# Tracing mutations in a minibinder against a lipocalin-like protein

The target was a lipocalin-like domain-containing protein from Tenacibaculum.

Target sequence: MKRVIILLFLMLGTTSLSYSQELKTLVSGKWFVDSMKIGDEKFEFSDGKNWLELSPDGRYQVMMSNKEESGTWKLIAGAKELEFDNESFEENLKIEKITETMLLVSARNKETIYTMWLKK

Starting binder sequence: SVFLIFFMAFFFKAAESGKVEEPVSFLEKFVKKAGTSPDIEKVKRYLRSMISMLEDMIKNADDDDDESKKRRENMKELLKELKKLLEELEKSQ

Co-folded model of the target and the binder:
Amino acid sequence: MKRVIILLFLMLGTTSLSYSQELKTLVSGKWFVDSMKIGDEKFEFSDGKNWLELSPDGRYQVMMSNKEESGTWKLIAGAKELEFDNESFEENLKIEKITETMLLVSARNKETIYTMWLKK
Amino acid sequence: SVFLIFFMAFFFKAAESGKVEEPVSFLEKFVKKAGTSPDIEKVKRYLRSMISMLEDMIKNADDDDDESKKRRENMKELLKELKKLLEELEKSQ
Repeated sequence: MKRVIILLFLMLGTTSLSYSQELKTLVSGKWFVDSMKIGDEKFEFSDGKNWLELSPDGRYQVMMSNKEESGTWKLIAGAKELEFDNESFEENLKIEKITETMLLVSARNKETIYTMWLKK
Repeated sequence: SVFLIFFMAFFFKAAESGKVEEPVSFLEKFVKKAGTSPDIEKVKRYLRSMISMLEDMIKNADDDDDESKKRRENMKELLKELKKLLEELEKSQ
């Protein structure tokens, strides 16, 4: 009885440590851009030609407005942020909402919030 | 990088809409940071690409009605600010 309870607590502890791995699993995959918002202005990108692929191995590919790029990404799980290419001059993308089928990210500039909705 | 590609898409869509927030101050933040790092050449490359694309959009833009004329003027204003940012970045070296 006591040893089984201790093993269950240890198992619960290890599952708690894998929370950031679960978030990385949700974030990983190919996301198609649905729309973008600048302040109160919303723009549609949902023609299937705009996408971001986040591979679990830390590589990305992106296609946006007929421009393709690739590089590295990482999840800063504690901050719920995505960092790309280890670039110190770029803002990280803040994960505002994530489900199995939706990813909402944002960045700020003064009072203006830039947001992007992506779907699987 | 991903953010800059997304931001370029924002710029062009916003310019086409005729109702545009001013994303230039956001780019000013990147230019200021890049001026002190080895990433400066990457930022210059993105700025040049954005300038070239915007010049093409202005060249091909319709201006037959008031809405189209306003959009084209917004694009020209944005182009002027991009060129100014690139010039400032080149001078900071």

All structures and outcomes here were computed predictions, and none was tested by experiment.

## 1. V2R and L4Y

The first candidate carried V2R and L4Y, early in the binder's first helix. V2 had rested against target L52, Y60 and F84, and L4 against target F89 and E90. The calculation disfavored the pair, so the starting sequence remained the working design. No reliable binding pose emerged. Placing a charged arginine among hydrophobic side chains was a plausible cost, although the bulkier tyrosine may have contributed.

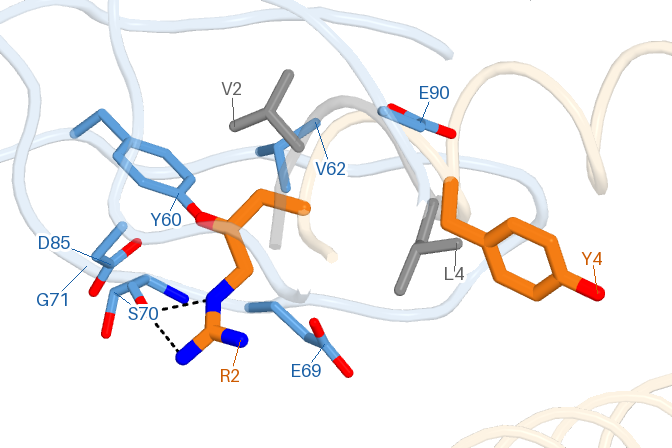
V2R and L4Y near target Y60, V62, E69 and E90, with old side chains in gray, new ones in orange and target residues in blue. Only one of the repeated predictions is pictured each time, with dashes for its possible hydrogen bonds; a bond that most other predictions lack is treated as absent in the text.

## 2. F3L

F3L replaced a first-helix ring that lay against target L93 and A107. The modelled interface improved, and this candidate became the working design. The leucine touched target E90 instead, while binder K29 gained packing against target E91 and a hydrogen bond to the target's R108 backbone. Binder I5 lost target M64. The smaller side chain may have let the second helix settle closer.

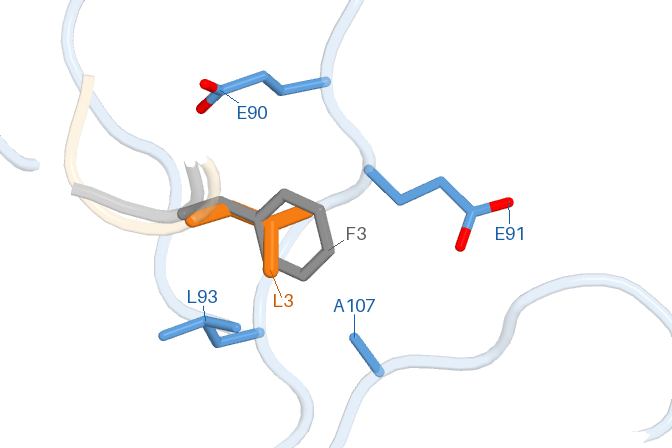
F3L beside target E90, E91, L93 and A107.

## 3. K13M and Y46H

K13M altered a first-helix lysine that lay along target F43 and F45 and hydrogen-bonded to the E44 backbone between them. Y46H changed a third-helix residue that only grazed target E69. The candidate was disfavored and could not be placed with confidence. Methionine cannot donate lysine's hydrogen bond, which may have mattered, but the mutations were not tried separately.

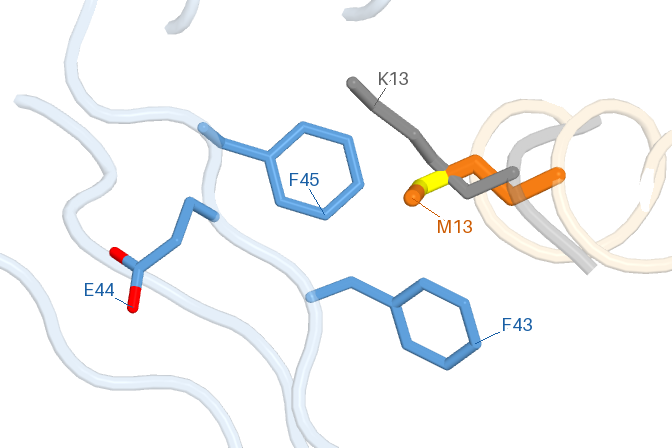
K13M beside target F43, E44 and F45.

## 4. S17T and K29E

S17T changed a serine that brushed target F43. K29E reversed the charge of a second-helix lysine that contacted target N109 and the R108 backbone and formed a salt bridge with target E91. The calculation showed no real preference, and the working design stood. The threonine still brushed F43, the glutamate paired with target K110, and binder K33 lost target F89. One salt bridge apparently substituted for another.

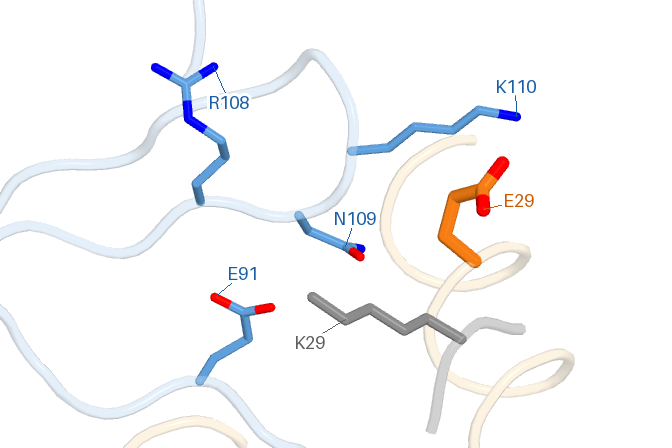
K29E with target E91, R108, N109 and K110.

## 5. F6Q

F6Q put a polar amide in the first helix, where phenylalanine had packed against target L52, M64 and M116. The modelled interface deteriorated sharply, leaving no dependable pose. Those strand residues form a greasy surface, where glutamine would probably shed water without finding hydrogen-bond partners in return.

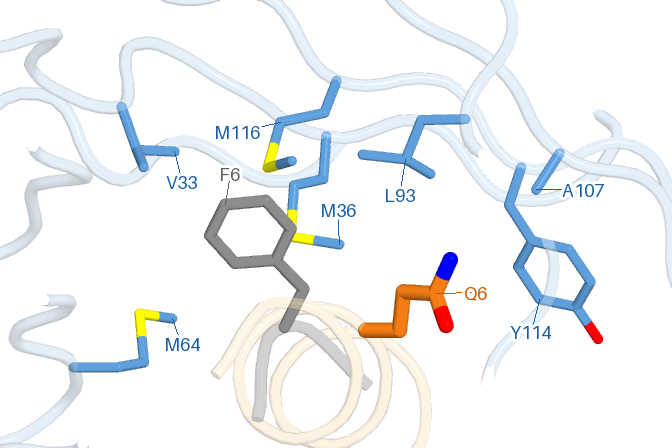
F6Q among target V33, M36, M64 and M116.

## 6. F10W and S25H

F10W enlarged a first-helix ring seated on target M36, I38, F43 and Y114, while S25H changed a second-helix serine at the fringe of target N109 and K110. The result was essentially level, and neither was kept. Tryptophan held the old contacts except Y114, histidine found no steady partner, and binder V2 and F6 lost target L52. The site seemed to accept a larger ring without rewarding it.

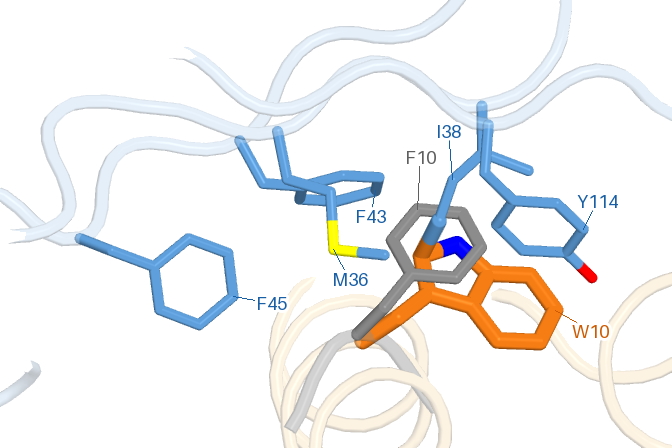
F10W against target M36, I38, F43, F45 and Y114.

## 7. A9E and K33E

A9E added an acid where the first helix met target F45 and M64, and K33E added another where the second helix leaned on target F89. This combination was disfavored by the calculation, and its pose was uncertain. A glutamate at binder position 33 might have been repelled by target E90 and E91, but this candidate alone could not assign the blame.

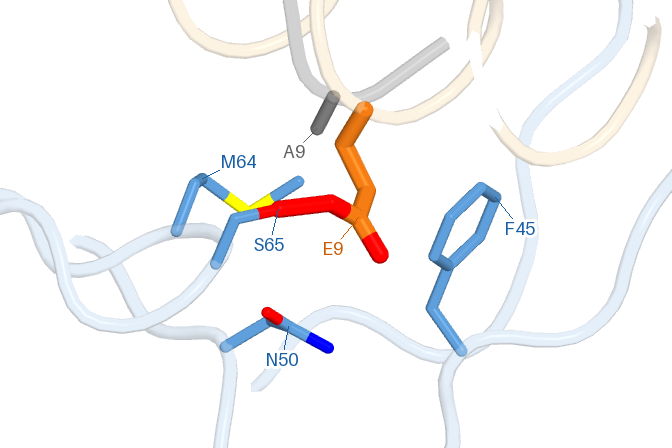
A9E near target F45, N50, M64 and S65.

## 8. K42I

In the third helix, K42I removed a lysine that lay against target F89 and formed a salt bridge with target E87. The modelled interface fared about the same, and the lysine was retained. Isoleucine made only glancing contact with E87, suggesting that the salt bridge had contributed little, as is common where water competes for the charges.

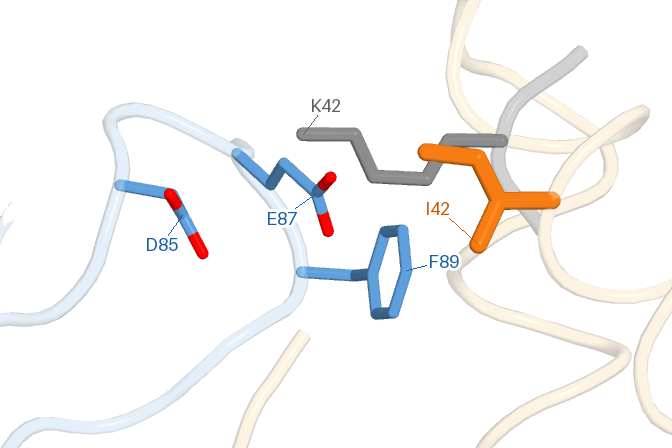
K42I near target D85, E87 and F89.

## 9. F6L and S37G

F6L trimmed the ring facing target L52, M64 and M116, and S37G removed a loop side chain that skimmed target S88. The pair was neither favored nor disfavored, and was set aside. Leucine kept only M116 and glycine had no lasting contact, but binder L3 reached target E91 and binder A34 reached target F89. Compared with F6Q, this suggested that position 6 needed hydrophobicity more than aromaticity.

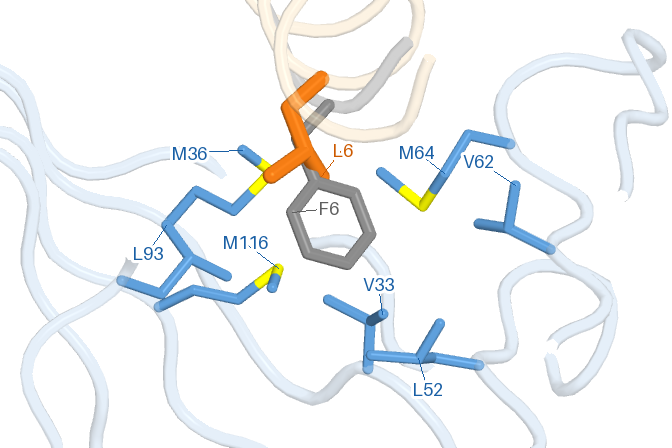
F6L among target M36, L52, V62, M64 and M116.

## 10. K13V and S25T

K13V shortened the lysine spanning target F43, E44 and F45, while S25T altered the serine loosely touching target N109 and K110. The modelled interface deteriorated, with no convincing placement of the binder. Valine lacks lysine's reach, and both new residues are beta-branched and less comfortable in helices, so either effect could have been responsible.

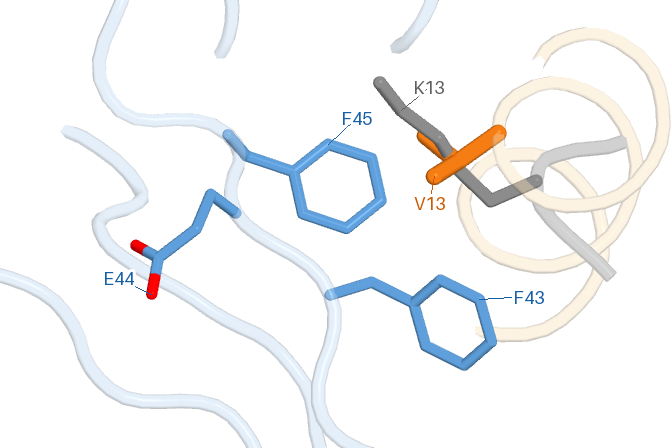
K13V beside target F43, E44 and F45.

## 11. A14Y and D39R

A14Y enlarged a first-helix alanine that scarcely reached target F43. D39R replaced a third-helix aspartate that hydrogen-bonded to target S88, touched target F89 and sat near the like charge of target E87. The calculation was indifferent, so the working design stayed. Tyrosine packed against F43, and arginine traded the S88 and F89 contacts for salt bridges to target E87 and E91. Neighboring contacts also shifted, and the gains and losses may have cancelled.

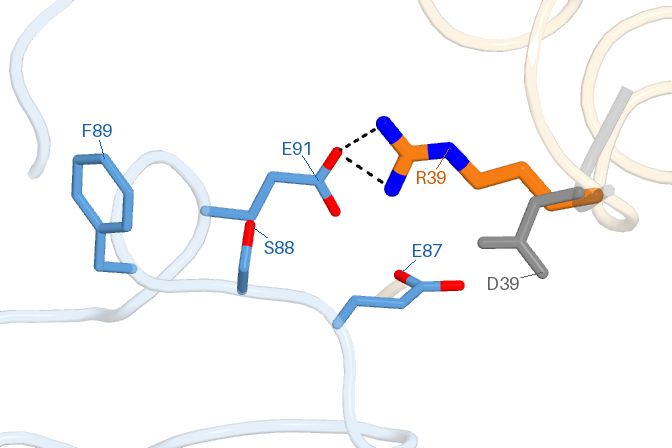
D39R with target E87, S88, F89 and E91.

## 12. V2F and F10K

V2F added bulk against target L52, Y60 and F84, and F10K put a charge where the ring had covered target M36, I38, F43 and Y114. The calculation strongly disfavored this candidate and gave no trustworthy pose. Crowding at binder position 2 and lost hydrophobic cover at position 10 were both reasonable suspects.

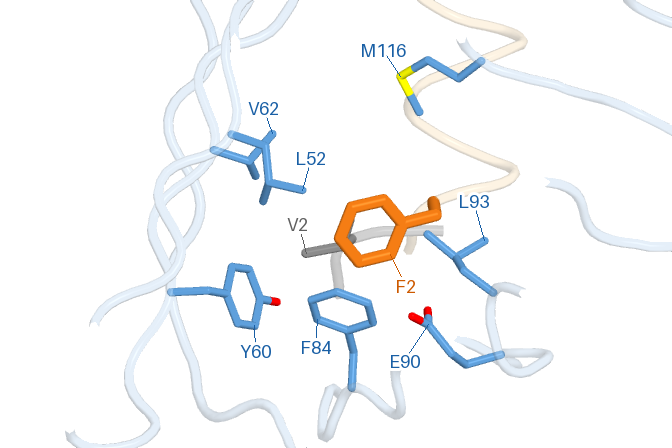
V2F among target L52, Y60, V62 and F84.

## 13. K13E and E22R

Two charges were reversed: K13E at the lysine lying along target F43, E44 and F45, and E22R at a second-helix glutamate touching target I38. A large deterioration followed, and the binder's position could not be established. Glutamate cannot donate a hydrogen bond to the target backbone as lysine did. Every candidate that replaced binder K13 was disfavored, which implicated it, though each carried a second mutation.

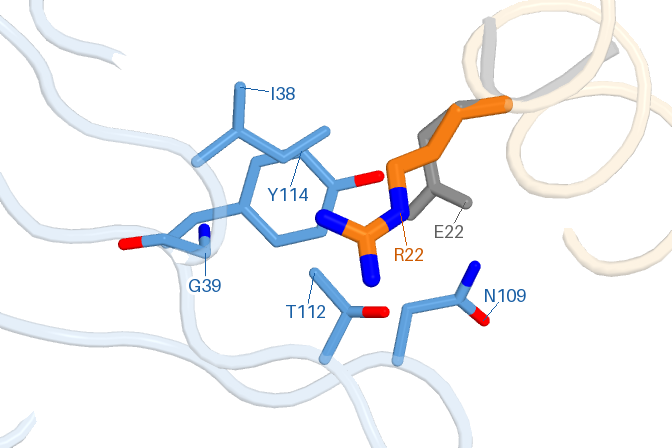
E22R near target I38, N109, T112 and Y114, with the variant superimposed on the earlier design's pose.

## 14. A14S and K29T

A14S added a hydroxyl at the edge of target F43, and K29T removed the lysine engaging target E91, R108 and N109. The modelled interface held roughly steady, and neither mutation was adopted. Serine remained marginal, threonine touched target K110, and binder K33 left target F89 to hydrogen-bond with target N109. Again, the salt bridge from binder position 29 looked dispensable.

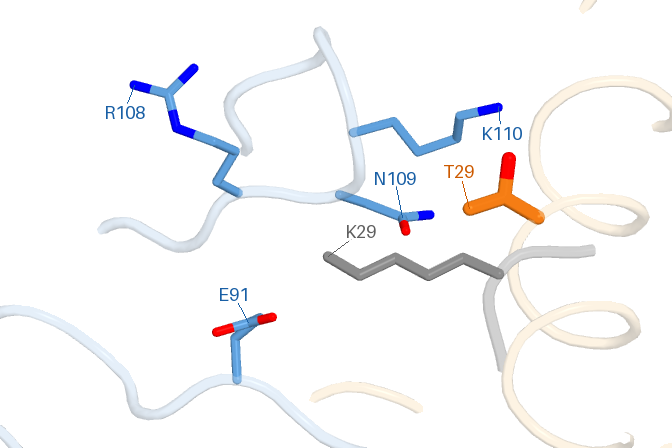
K29T with target E91, R108, N109 and K110.

## 15. F26N

F26N removed a second-helix ring resting on target N109 and Y114. This made little difference to the calculation, and phenylalanine stayed. Asparagine only brushed target I38 and T112, while binder F6 gained target M36, binder A14 closed on target F43, and contacts with target L52 were lost. A small repositioning may have compensated for the missing ring.

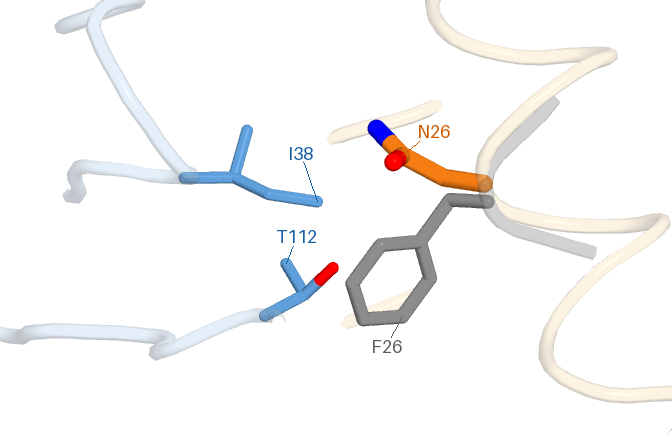
F26N near target I38 and T112, with the old binder superimposed on the new pose.

## 16. A9E and A14I

A9E and A14I replaced two first-helix alanines, the former touching target F45 and M64 and the latter hardly reaching target F43. The modelled interface improved greatly, and both entered the working design. Glutamate lay against target F45 and S65, and isoleucine spanned target I38 and F43. Binder L3 gained target E91 and L93, and binder F6 gained target M36, although binder K13 lost its bond to the target backbone, so that bond was evidently not essential.

Isoleucine plausibly filled a hydrophobic gap, reaching I38 as neither serine nor tyrosine had, but neither mutation was isolated. The earlier setback with A9E now seemed to reflect K33E or that particular pairing.

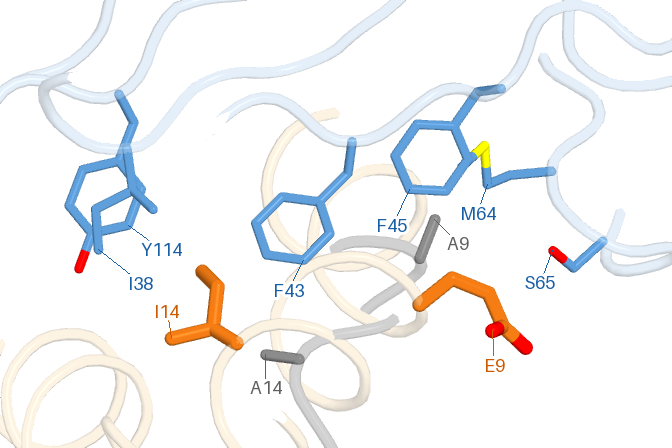
A9E and A14I against target I38, F43, F45, M64 and S65.

## 17. D39H

D39H replaced the aspartate that now packed against target E87 and F89 and hydrogen-bonded to the side chain and backbone of target S88. The mutation was disfavored and dropped. Histidine kept the packing but lost the hydrogen bonds, and binder S1 exchanged its bonds to target E69 and E90 for a backbone bond to target E87. Arginine had also given up S88, but with salt bridges as possible compensation, which histidine did not provide.

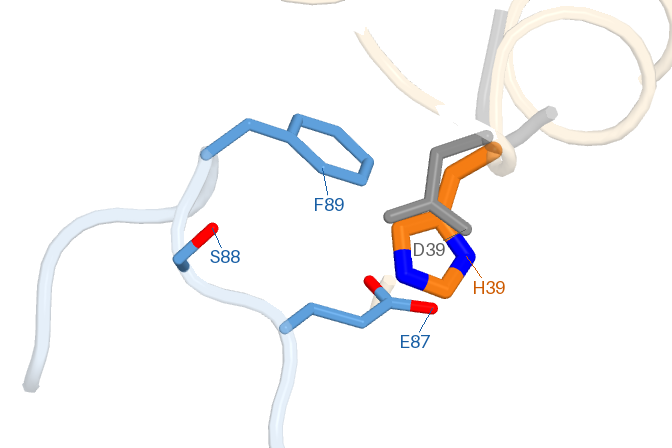
D39H beside target E87, S88 and F89.

## 18. F6M

F6M put a flexible chain in place of the ring now contacting target V33, M36, L52, V62, M64 and M116. The calculation favored it, and it joined the working design. Methionine retained only L52, V62 and M116, so the contacts alone did not explain the gain. It may have fitted with less strain than phenylalanine while reaching farther than leucine and, unlike glutamine, staying nonpolar.

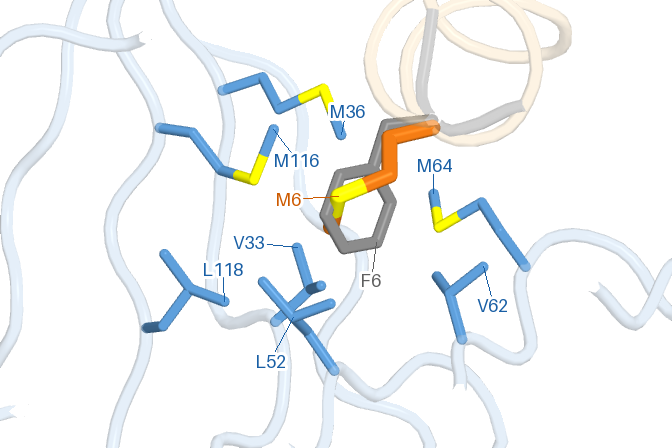
F6M among target V33, M36, L52, V62, M64 and M116.

## The final design

The best design combined F3L, F6M, A9E and A14I. It was strongly favored over the start, and its interface was predicted with confidence.

Final binder sequence: SVLLIMFMEFFFKIAESGKVEEPVSFLEKFVKKAGTSPDIEKVKRYLRSMISMLEDMIKNADDDDDESKKRRENMKELLKELKKLLEELEKSQ

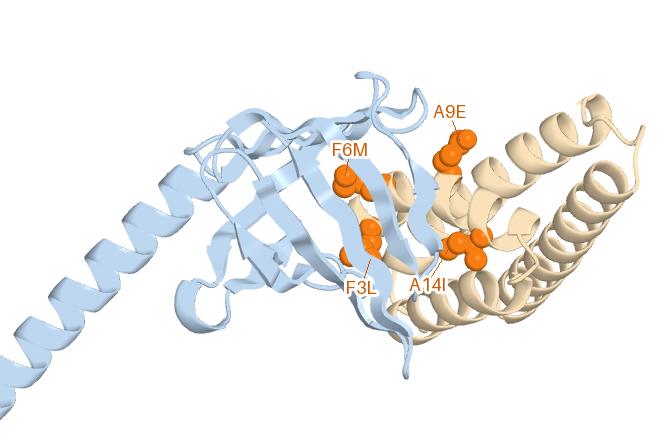
The whole final complex, with the target in pale blue, the binder in pale orange and side chains that differ from the start as orange spheres.

## What the target wanted

The predictions favored a first helix that laid hydrophobic side chains across the target's strands. That meant a compact V2 against target Y60 and F84, leucine at position 3 near target L93, and a flexible M6 against target L52, V62 and M116. The binder's aromatic F7 and F10 covered target M36 and Y114. Binder I14, on target I38 and F43, was favored together with binder E9, which hydrogen-bonded to target S65 in the final model. The long chain of binder K13 appeared worth preserving over target F43 and F45.

Around this core, the other helices enclosed target F89, and aspartate at binder position 39, bonded to target S88, was preferred to histidine. Binder positions 26, 29 and 42 tolerated substitution with little predicted effect. The clearest thing to avoid was a polar residue at binder position 6. On the weaker evidence of paired mutations, the predictions also argued against charge or bulk at position 2, charge at position 10, an acid at position 33, and replacing K13.